# Nanobody variants against acyl carrier protein AcpXL

The target is acyl carrier protein AcpXL from Alphaproteobacteria: MTNTFDKVADIIAETSEIERDTITPESHTIDDLGIDSLDFLDIVFAIDKEFGIKIPLEKWTQEVNDGKATTEEYFVMKNLCAKIDELVAAKAR

The starting nanobody, numbered sequentially along its chain, is: QVQLQESGGGLVQAGGSLRLSCAASGRGVRGMVLGWYRQAPGKEREFVATINLIQFYNYADSVKGRFTISRDNAKNTVYLQMNSLKPEDTAVYYCAAYRSRRGSYSPESVDGVDYWGQGTQVTVSS

Here is the predicted structure of the unmutated complex.
Amino acid sequence: MTNTFDKVADIIAETSEIERDTITPESHTIDDLGIDSLDFLDIVFAIDKEFGIKIPLEKWTQEVNDGKATTEEYFVMKNLCAKIDELVAAKAR
Amino acid sequence: QVQLQESGGGLVQAGGSLRLSCAASGRGVRGMVLGWYRQAPGKEREFVATINLIQFYNYADSVKGRFTISRDNAKNTVYLQMNSLKPEDTAVYYCAAYRSRRGSYSPESVDGVDYWGQGTQVTVSS
Repeated sequence: MTNTFDKVADIIAETSEIERDTITPESHTIDDLGIDSLDFLDIVFAIDKEFGIKIPLEKWTQEVNDGKATTEEYFVMKNLCAKIDELVAAKAR
Repeated sequence: QVQLQESGGGLVQAGGSLRLSCAASGRGVRGMVLGWYRQAPGKEREFVATINLIQFYNYADSVKGRFTISRDNAKNTVYLQMNSLKPEDTAVYYCAAYRSRRGSYSPESVDGVDYWGQGTQVTVSS
């Protein structure tokens, strides 16, 4: 498995107590999976390393807190993976 | 194994301000959601505000715009800045901590709280 979803799901399962086979493109990493914030930071760091990017987590969190975005836009697996792909493409330019 | 110590309660006139602090310690507390709940005389304990390590926060509708929760991650300390206080804010305020769990957990439910502090009294006089 070589796609972004599979890589991210593997990282989540390796870094947390979440079973790999319960992670779907529709899973909300906060609301559905219940990943605690410390594990989530470790997951973000591992994603940054795996893809050679820097996820702007503070910016995303602030946008959600300010009501300018929903948590779904950043933290549902399929949307998270799309944002990662955008960051990878932007860095390659 | 988690200990929560509140401070900063007291008596204040309506319209005034007060700042509560809660120092959290113990194994695993860094990754927990920290927050404040309150219990007025003759009422059930109710959610006020929560904040996690990555700074996601939530407020009860009754306090939005007047209360501000903040978290100093280096000290594992959570604060509640309470402005424009009203007599109906009079309650014992409890610091709380809980782990994120898969499922239908809601901060509005006290049943999900894993640890409570001893509480600090806030009294707002008219």

Every structure and every effect on binding described here is predicted by computation, and none is measured.

## CDR2 beside target Asn65

The first mutant, Gln55→Thr in CDR2, gives a predicted loss against the starting sequence, which remains the working design. Gln55 makes a backbone hydrogen bond to target Asn65, whereas the threonine mutant cannot be placed on the target with confidence. Such a bond needs no particular side chain in principle, so the short, β-branched threonine may disturb the loop shape that presents it.

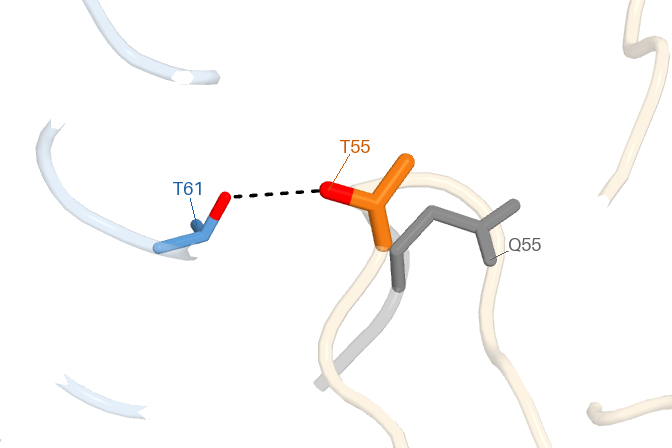
Gln55→Thr near target Thr61, with the old side chain in gray, the new one in orange and the target in blue. Throughout, dashed lines are the polar contacts of just the one model drawn; the text follows the consensus of the predictions, so the two can differ.

Two residues along, Tyr57→Gln leaves predicted binding about the same, and tyrosine is retained. Both residues lie against target Asn65 and form a backbone hydrogen bond to it, which suggests that this contact does not require an aromatic ring.

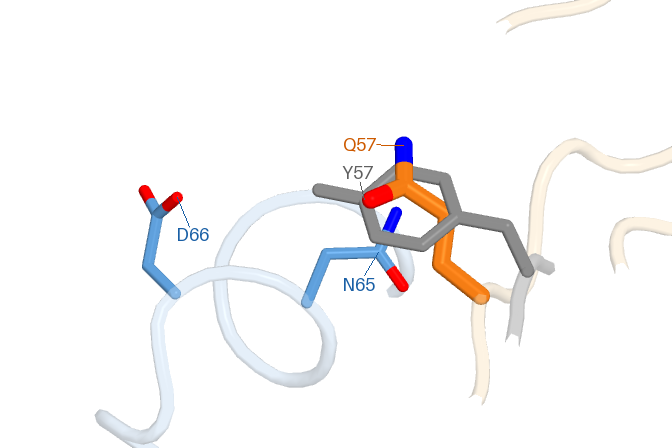
Tyr57→Gln beside target Asn65 and Asp66.

## CDR1 and CDR3 around target Asp36

In CDR1, Gly31→Ile produces a large predicted loss. The glycine only grazes target Asp36, Ser37 and Leu38, and with isoleucine no reliable binding arrangement emerges. There may be no room for a branched side chain here, or the loop may need a backbone conformation that glycine adopts easily.

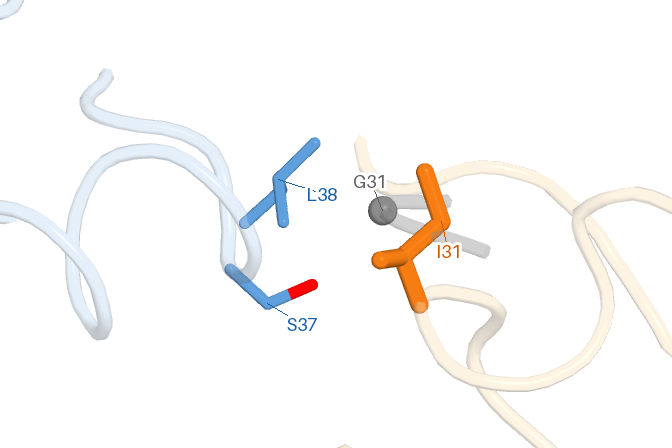
Gly31→Ile with target Ser37 and Leu38.

The CDR3 mutation Arg102→Met is predicted to be neutral and is not carried forward. Arginine hydrogen-bonds to target Thr22 and rests against Leu33, while methionine meets target Ile30, Asp36, Ser37 and Phe40. Meanwhile, binder Arg99 loses its salt bridge with target Asp36, and binder Ser100 leaves target Gly34. The new, partly hydrophobic contacts may roughly offset those given up.

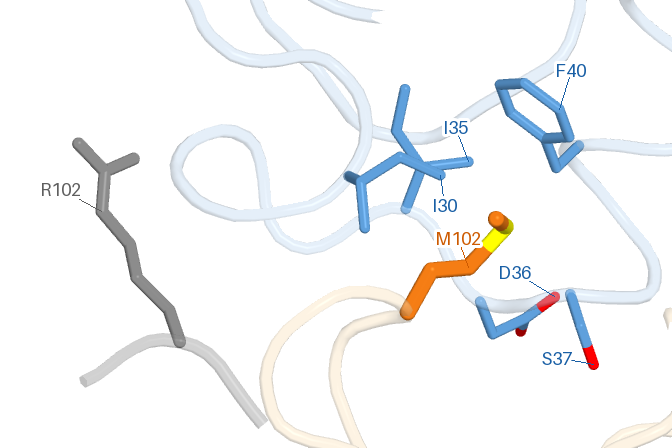
Arg102→Met among target Ile30, Ile35, Asp36, Ser37 and Phe40, with the old binder laid onto the new pose.

## CDR2 on the hydrophobic surface

A large predicted loss follows from Ile54→Asn in CDR2. Isoleucine sits against target Phe40 and Leu41, and the mutant has no dependable position on the target. Asparagine is similar in size but polar, so the likely cost is an amide facing nonpolar side chains that cannot satisfy its hydrogen bonds.

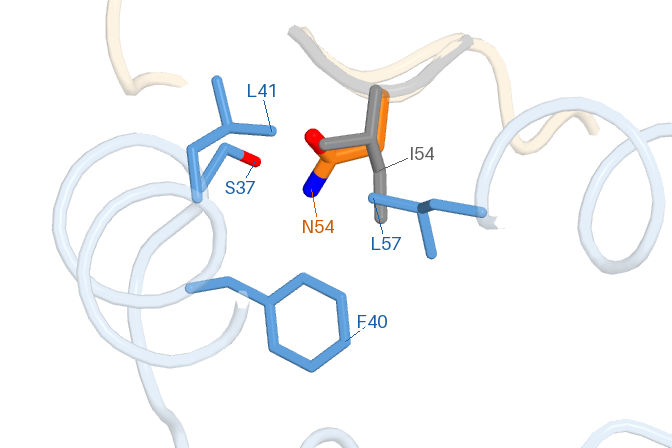
Ile54→Asn with target Ser37, Phe40, Leu41 and Leu57.

Combining Ile54→Tyr with Ser100→Lys in CDR3 also gives a large predicted loss. In the working design, Ile54 covers target Phe40 and Leu41 and Ser100 lies against target Gly34 and Asp36, but the mutant complex is too uncertain for contacts to be assigned. Both replacements are larger and could crowd the interface, although their effects cannot be separated.

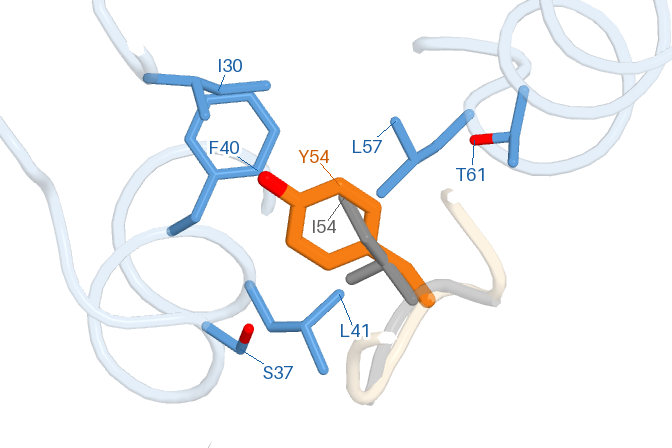
Ile54→Tyr with target Ile30, Ser37, Phe40, Leu41, Leu57 and Thr61.

Phe56→Leu, also in CDR2, brings a predicted gain and enters the working design. Phenylalanine contacts target Ile30, Thr61, Val64 and Phe75, of which leucine keeps the helical residues Thr61 and Val64. The salt bridge from binder Arg99 to target Asp36 also disappears. These contacts do not explain the gain, though a smaller side chain that is still hydrophobic may settle more easily against the helix.

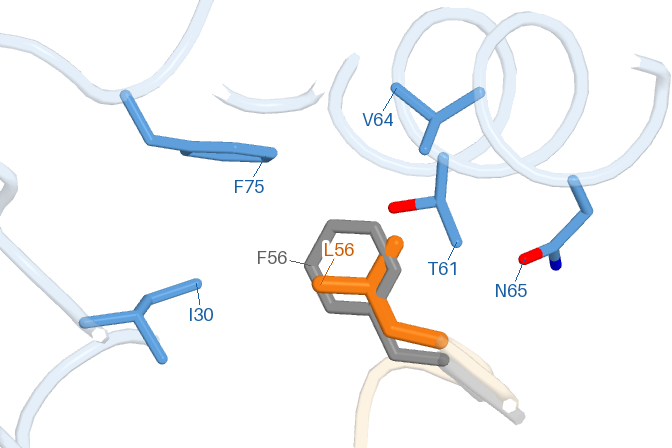
Phe56→Leu with target Ile30, Thr61, Val64, Asn65 and Phe75.

On this background, Leu53→Tyr yields a further predicted gain and is kept. Tyrosine preserves leucine's contacts with target Ser37, Leu38 and Leu41 and adds a backbone hydrogen bond to Ser37. Binder Asn52 loses its own hydrogen bond to that serine, but both it and binder Ile54 now lie against it. The ring plausibly suits the target's two leucines while seating CDR2 more snugly around the serine.

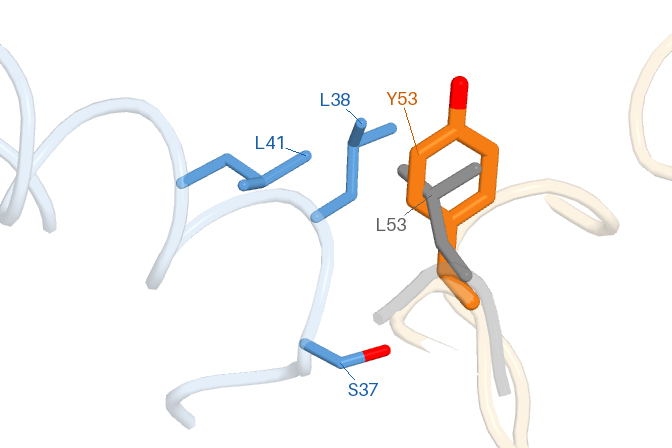
Leu53→Tyr against target Ser37, Leu38 and Leu41.

## CDR3 and the loop around target Gly34

Ser109→Asn in CDR3 makes no appreciable difference to predicted binding, so serine stays. Neither residue has a lasting contact with the target, as fits an exchange of small polar side chains away from the interface.

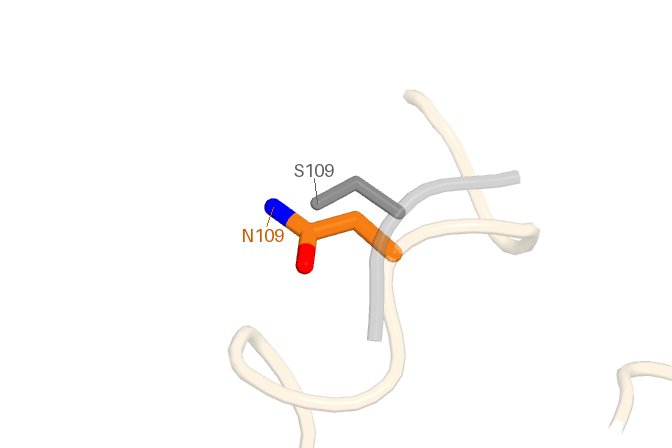
Ser109→Asn, with no target residue close enough to be drawn.

Together, the CDR3 mutations Ser100→Pro and Arg101→Ser lead to a predicted loss. Ser100 contacts target Gly34 and Asp36, whereas proline contacts target Asp31 and Asp36. Arg101 brushes target Gly34, and its replacement only skims Asp32, Leu33 and Gly34 in the same loop. Proline restricts the backbone, and removing arginine takes a positive charge away from an acidic region. Either could be responsible.

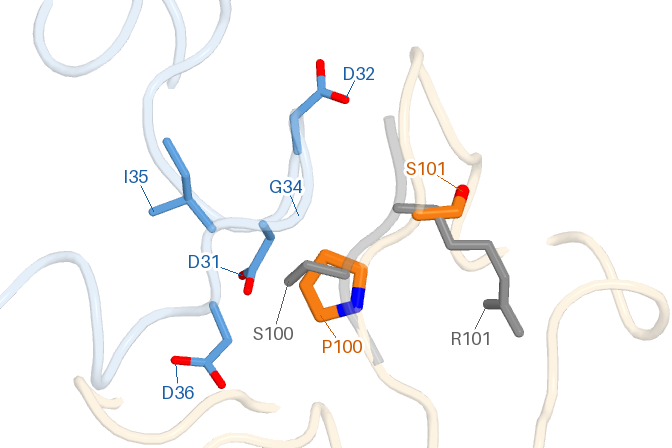
Ser100→Pro and Arg101→Ser with target Asp31, Asp32, Gly34, Ile35 and Asp36.

When Arg101→Ser is paired instead with Asn52→Pro in CDR2, the predicted loss is large. Position 101 stays in marginal contact with target Gly34, while proline retains little of asparagine's contact with target Ser37. Binder Tyr53, Ile54 and Ser100 also lose their packing against target Ser37, Leu57 and Gly34, respectively. This pattern suggests that proline distorts CDR2, but neither mutation is tested alone.

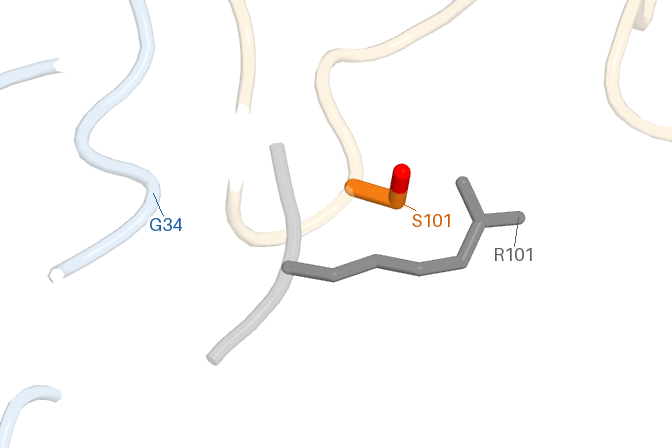
Arg101→Ser near target Gly34.

## CDR1 and CDR2 around target Ser37

Arg30→Phe in CDR1 results in a large predicted loss. Arginine lightly touches target Leu38, whereas phenylalanine presses against target Ser37, and binder Ile54 parts from target Leu57. The rigid ring may intrude on a surface that CDR2 already occupies, making its new contact at the expense of a more useful one.

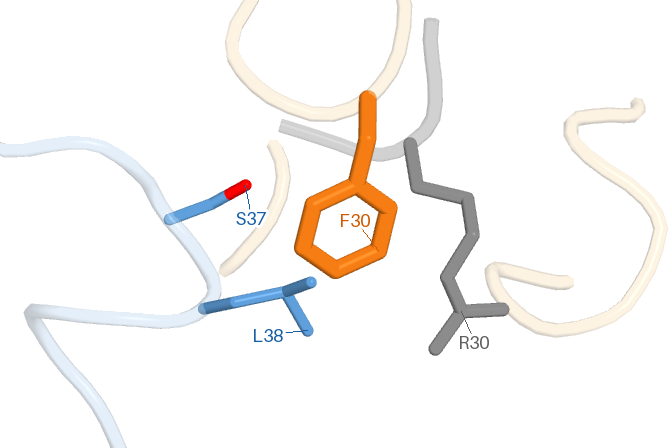
Arg30→Phe with target Ser37 and Leu38.

For Gln55→Asn, which shortens the side chain by one methylene group, the predicted loss is again large. The backbone hydrogen bond to target Asn65 survives, but the nanobody shifts. Binder Tyr53 gives up its bond to target Ser37 and its contact with Leu38, bonding instead to the backbone of target Ile35. Binder Tyr53 and Ile54 both reach target Phe40, and binder Asn52 leaves target Ser37. Taken with the threonine mutant, this suggests that short side chains at position 55 support the CDR2 arrangement poorly, even when the amide is kept.

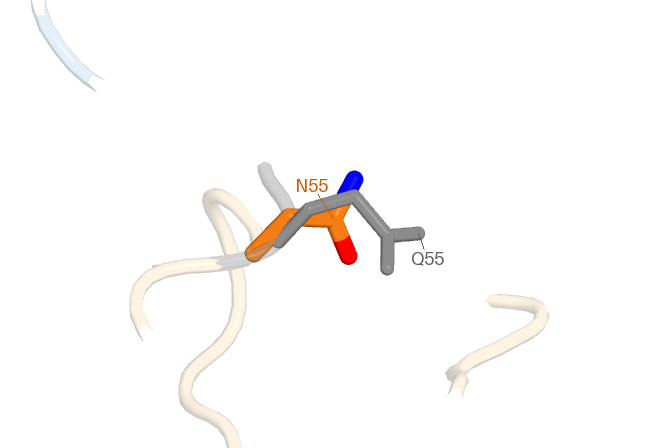
Gln55→Asn, with no target residue near enough to appear.

With Asn52→Phe, predicted binding is essentially unchanged, and asparagine is retained. The contact at this position moves from target Ser37 to the hydrophobic Ile30. In CDR3, Arg102 gains a salt bridge with target Asp32, and Ser104 and Tyr105 gain backbone hydrogen bonds to target Asp31. In CDR2, however, Tyr53 loses its hold on target Ser37 and Ile54 separates from target Leu57. The changes in the two loops appear to cancel.

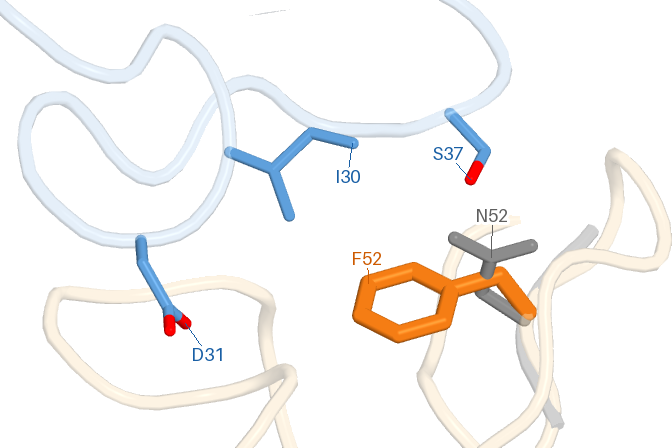
Asn52→Phe with target Ile30, Asp31 and Ser37.

## The flanks of the hydrophobic surface

The double mutant Arg99→Asp and Gly103→Asn, in CDR3, shows a predicted gain and becomes the working design. By this stage Arg99 has no stable target contact and Gly103 only grazes target Asp32, and neither replacement engages the target steadily. Instead, binder Arg101 takes over target Gly34 and Asp36 from binder Ser100, while binder Arg102 leaves target Leu33. The benefit may be indirect, with a rearranged CDR3 presenting Arg101 to an acidic loop, and it cannot be assigned to either mutation alone.

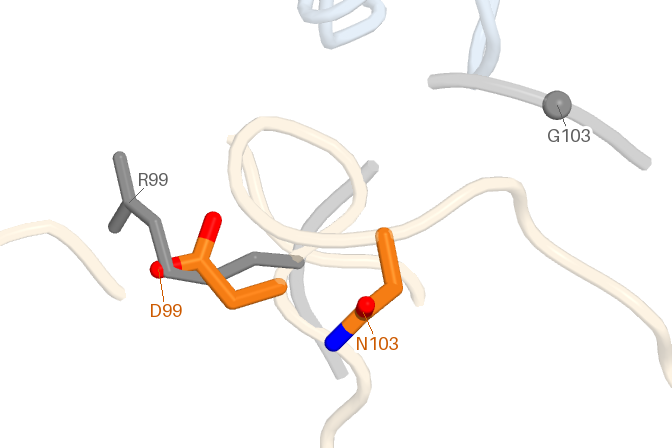
Arg99→Asp and Gly103→Asn, with the old binder laid onto the new pose and no target residue close enough to be drawn.

In CDR2, Gln55→Met gives neither a predicted gain nor a loss, and glutamine stays. The backbone hydrogen bond to target Asn65 persists. Binder Leu56 picks up target Ile30, while binder Ile54 and Arg101 lose touch with target Leu41 and Gly34, respectively. Since methionine is tolerated where threonine and asparagine are not, length and flexibility seem to matter more here than polarity.

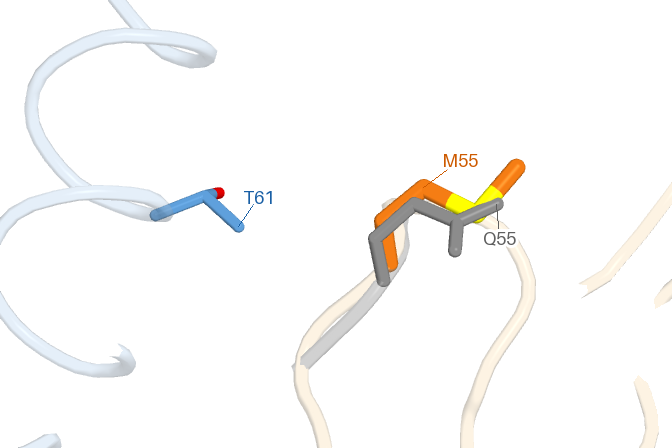
Gln55→Met near target Thr61.

## What AcpXL asks of a binder

The best design of the series carries Leu53→Tyr, Phe56→Leu, Arg99→Asp and Gly103→Asn. It shows a large predicted gain over the start, and its interface is modelled with confidence.

Its sequence is: QVQLQESGGGLVQAGGSLRLSCAASGRGVRGMVLGWYRQAPGKEREFVATINYIQLYNYADSVKGRFTISRDNAKNTVYLQMNSLKPEDTAVYYCAAYDSRRNSYSPESVDGVDYWGQGTQVTVSS

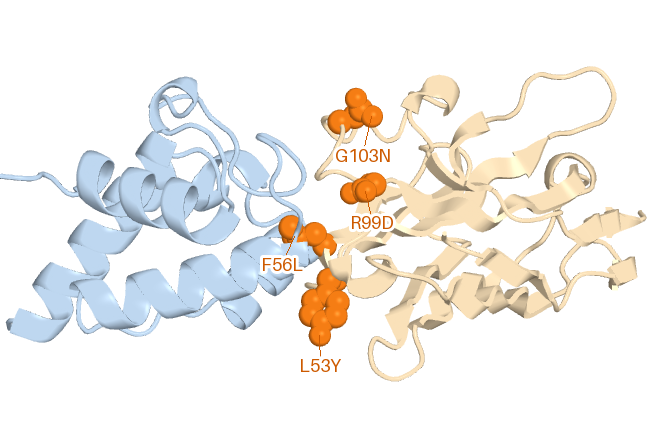
The whole final complex, with the target in pale blue, the binder in pale orange and the side chains that differ from the start as orange spheres.

The predictions favor a hydrophobic CDR2 fitted to the target's helices. In the final model, binder Tyr53 covers target Leu38 and Leu41 and makes a backbone hydrogen bond to Ser37. Binder Ile54 meets target Ile30, Ser37, Leu41 and Leu57, and binder Leu56 meets target Thr61, Val64 and Phe75. The preferred size depends on the position, with tyrosine ahead of leucine at 53 but leucine ahead of phenylalanine at 56. Binder positions 55 and 57 hold target Asn65 through backbone hydrogen bonds, with the long glutamine or methionine suiting 55 and either tyrosine or glutamine suiting 57.

Along the target's acidic loop, the favored design offers mostly polar partners. Binder Asn52, Ser100 and the Tyr105 backbone hydrogen-bond to target Asp31, and binder Ser104 to target Asp32. Binder Arg101 lies over target Gly34 and Asp36 and forms a salt bridge with Asp39. The placement of positive charge seems to count for more than its amount, since this design has aspartate in place of arginine at 99.

The predictions disfavor a polar residue such as asparagine at binder position 54, short side chains at 55, and bulky hydrophobic replacements at 30 and 31. Tyrosine at 54, lysine at 100, proline at 52 or 100, and serine at 101 also warrant caution, although each appears only in double mutants. Overall, they favor keeping CDR2 seated around target Ser37, since new contacts that come with a looser hold on that serine bring no predicted gain.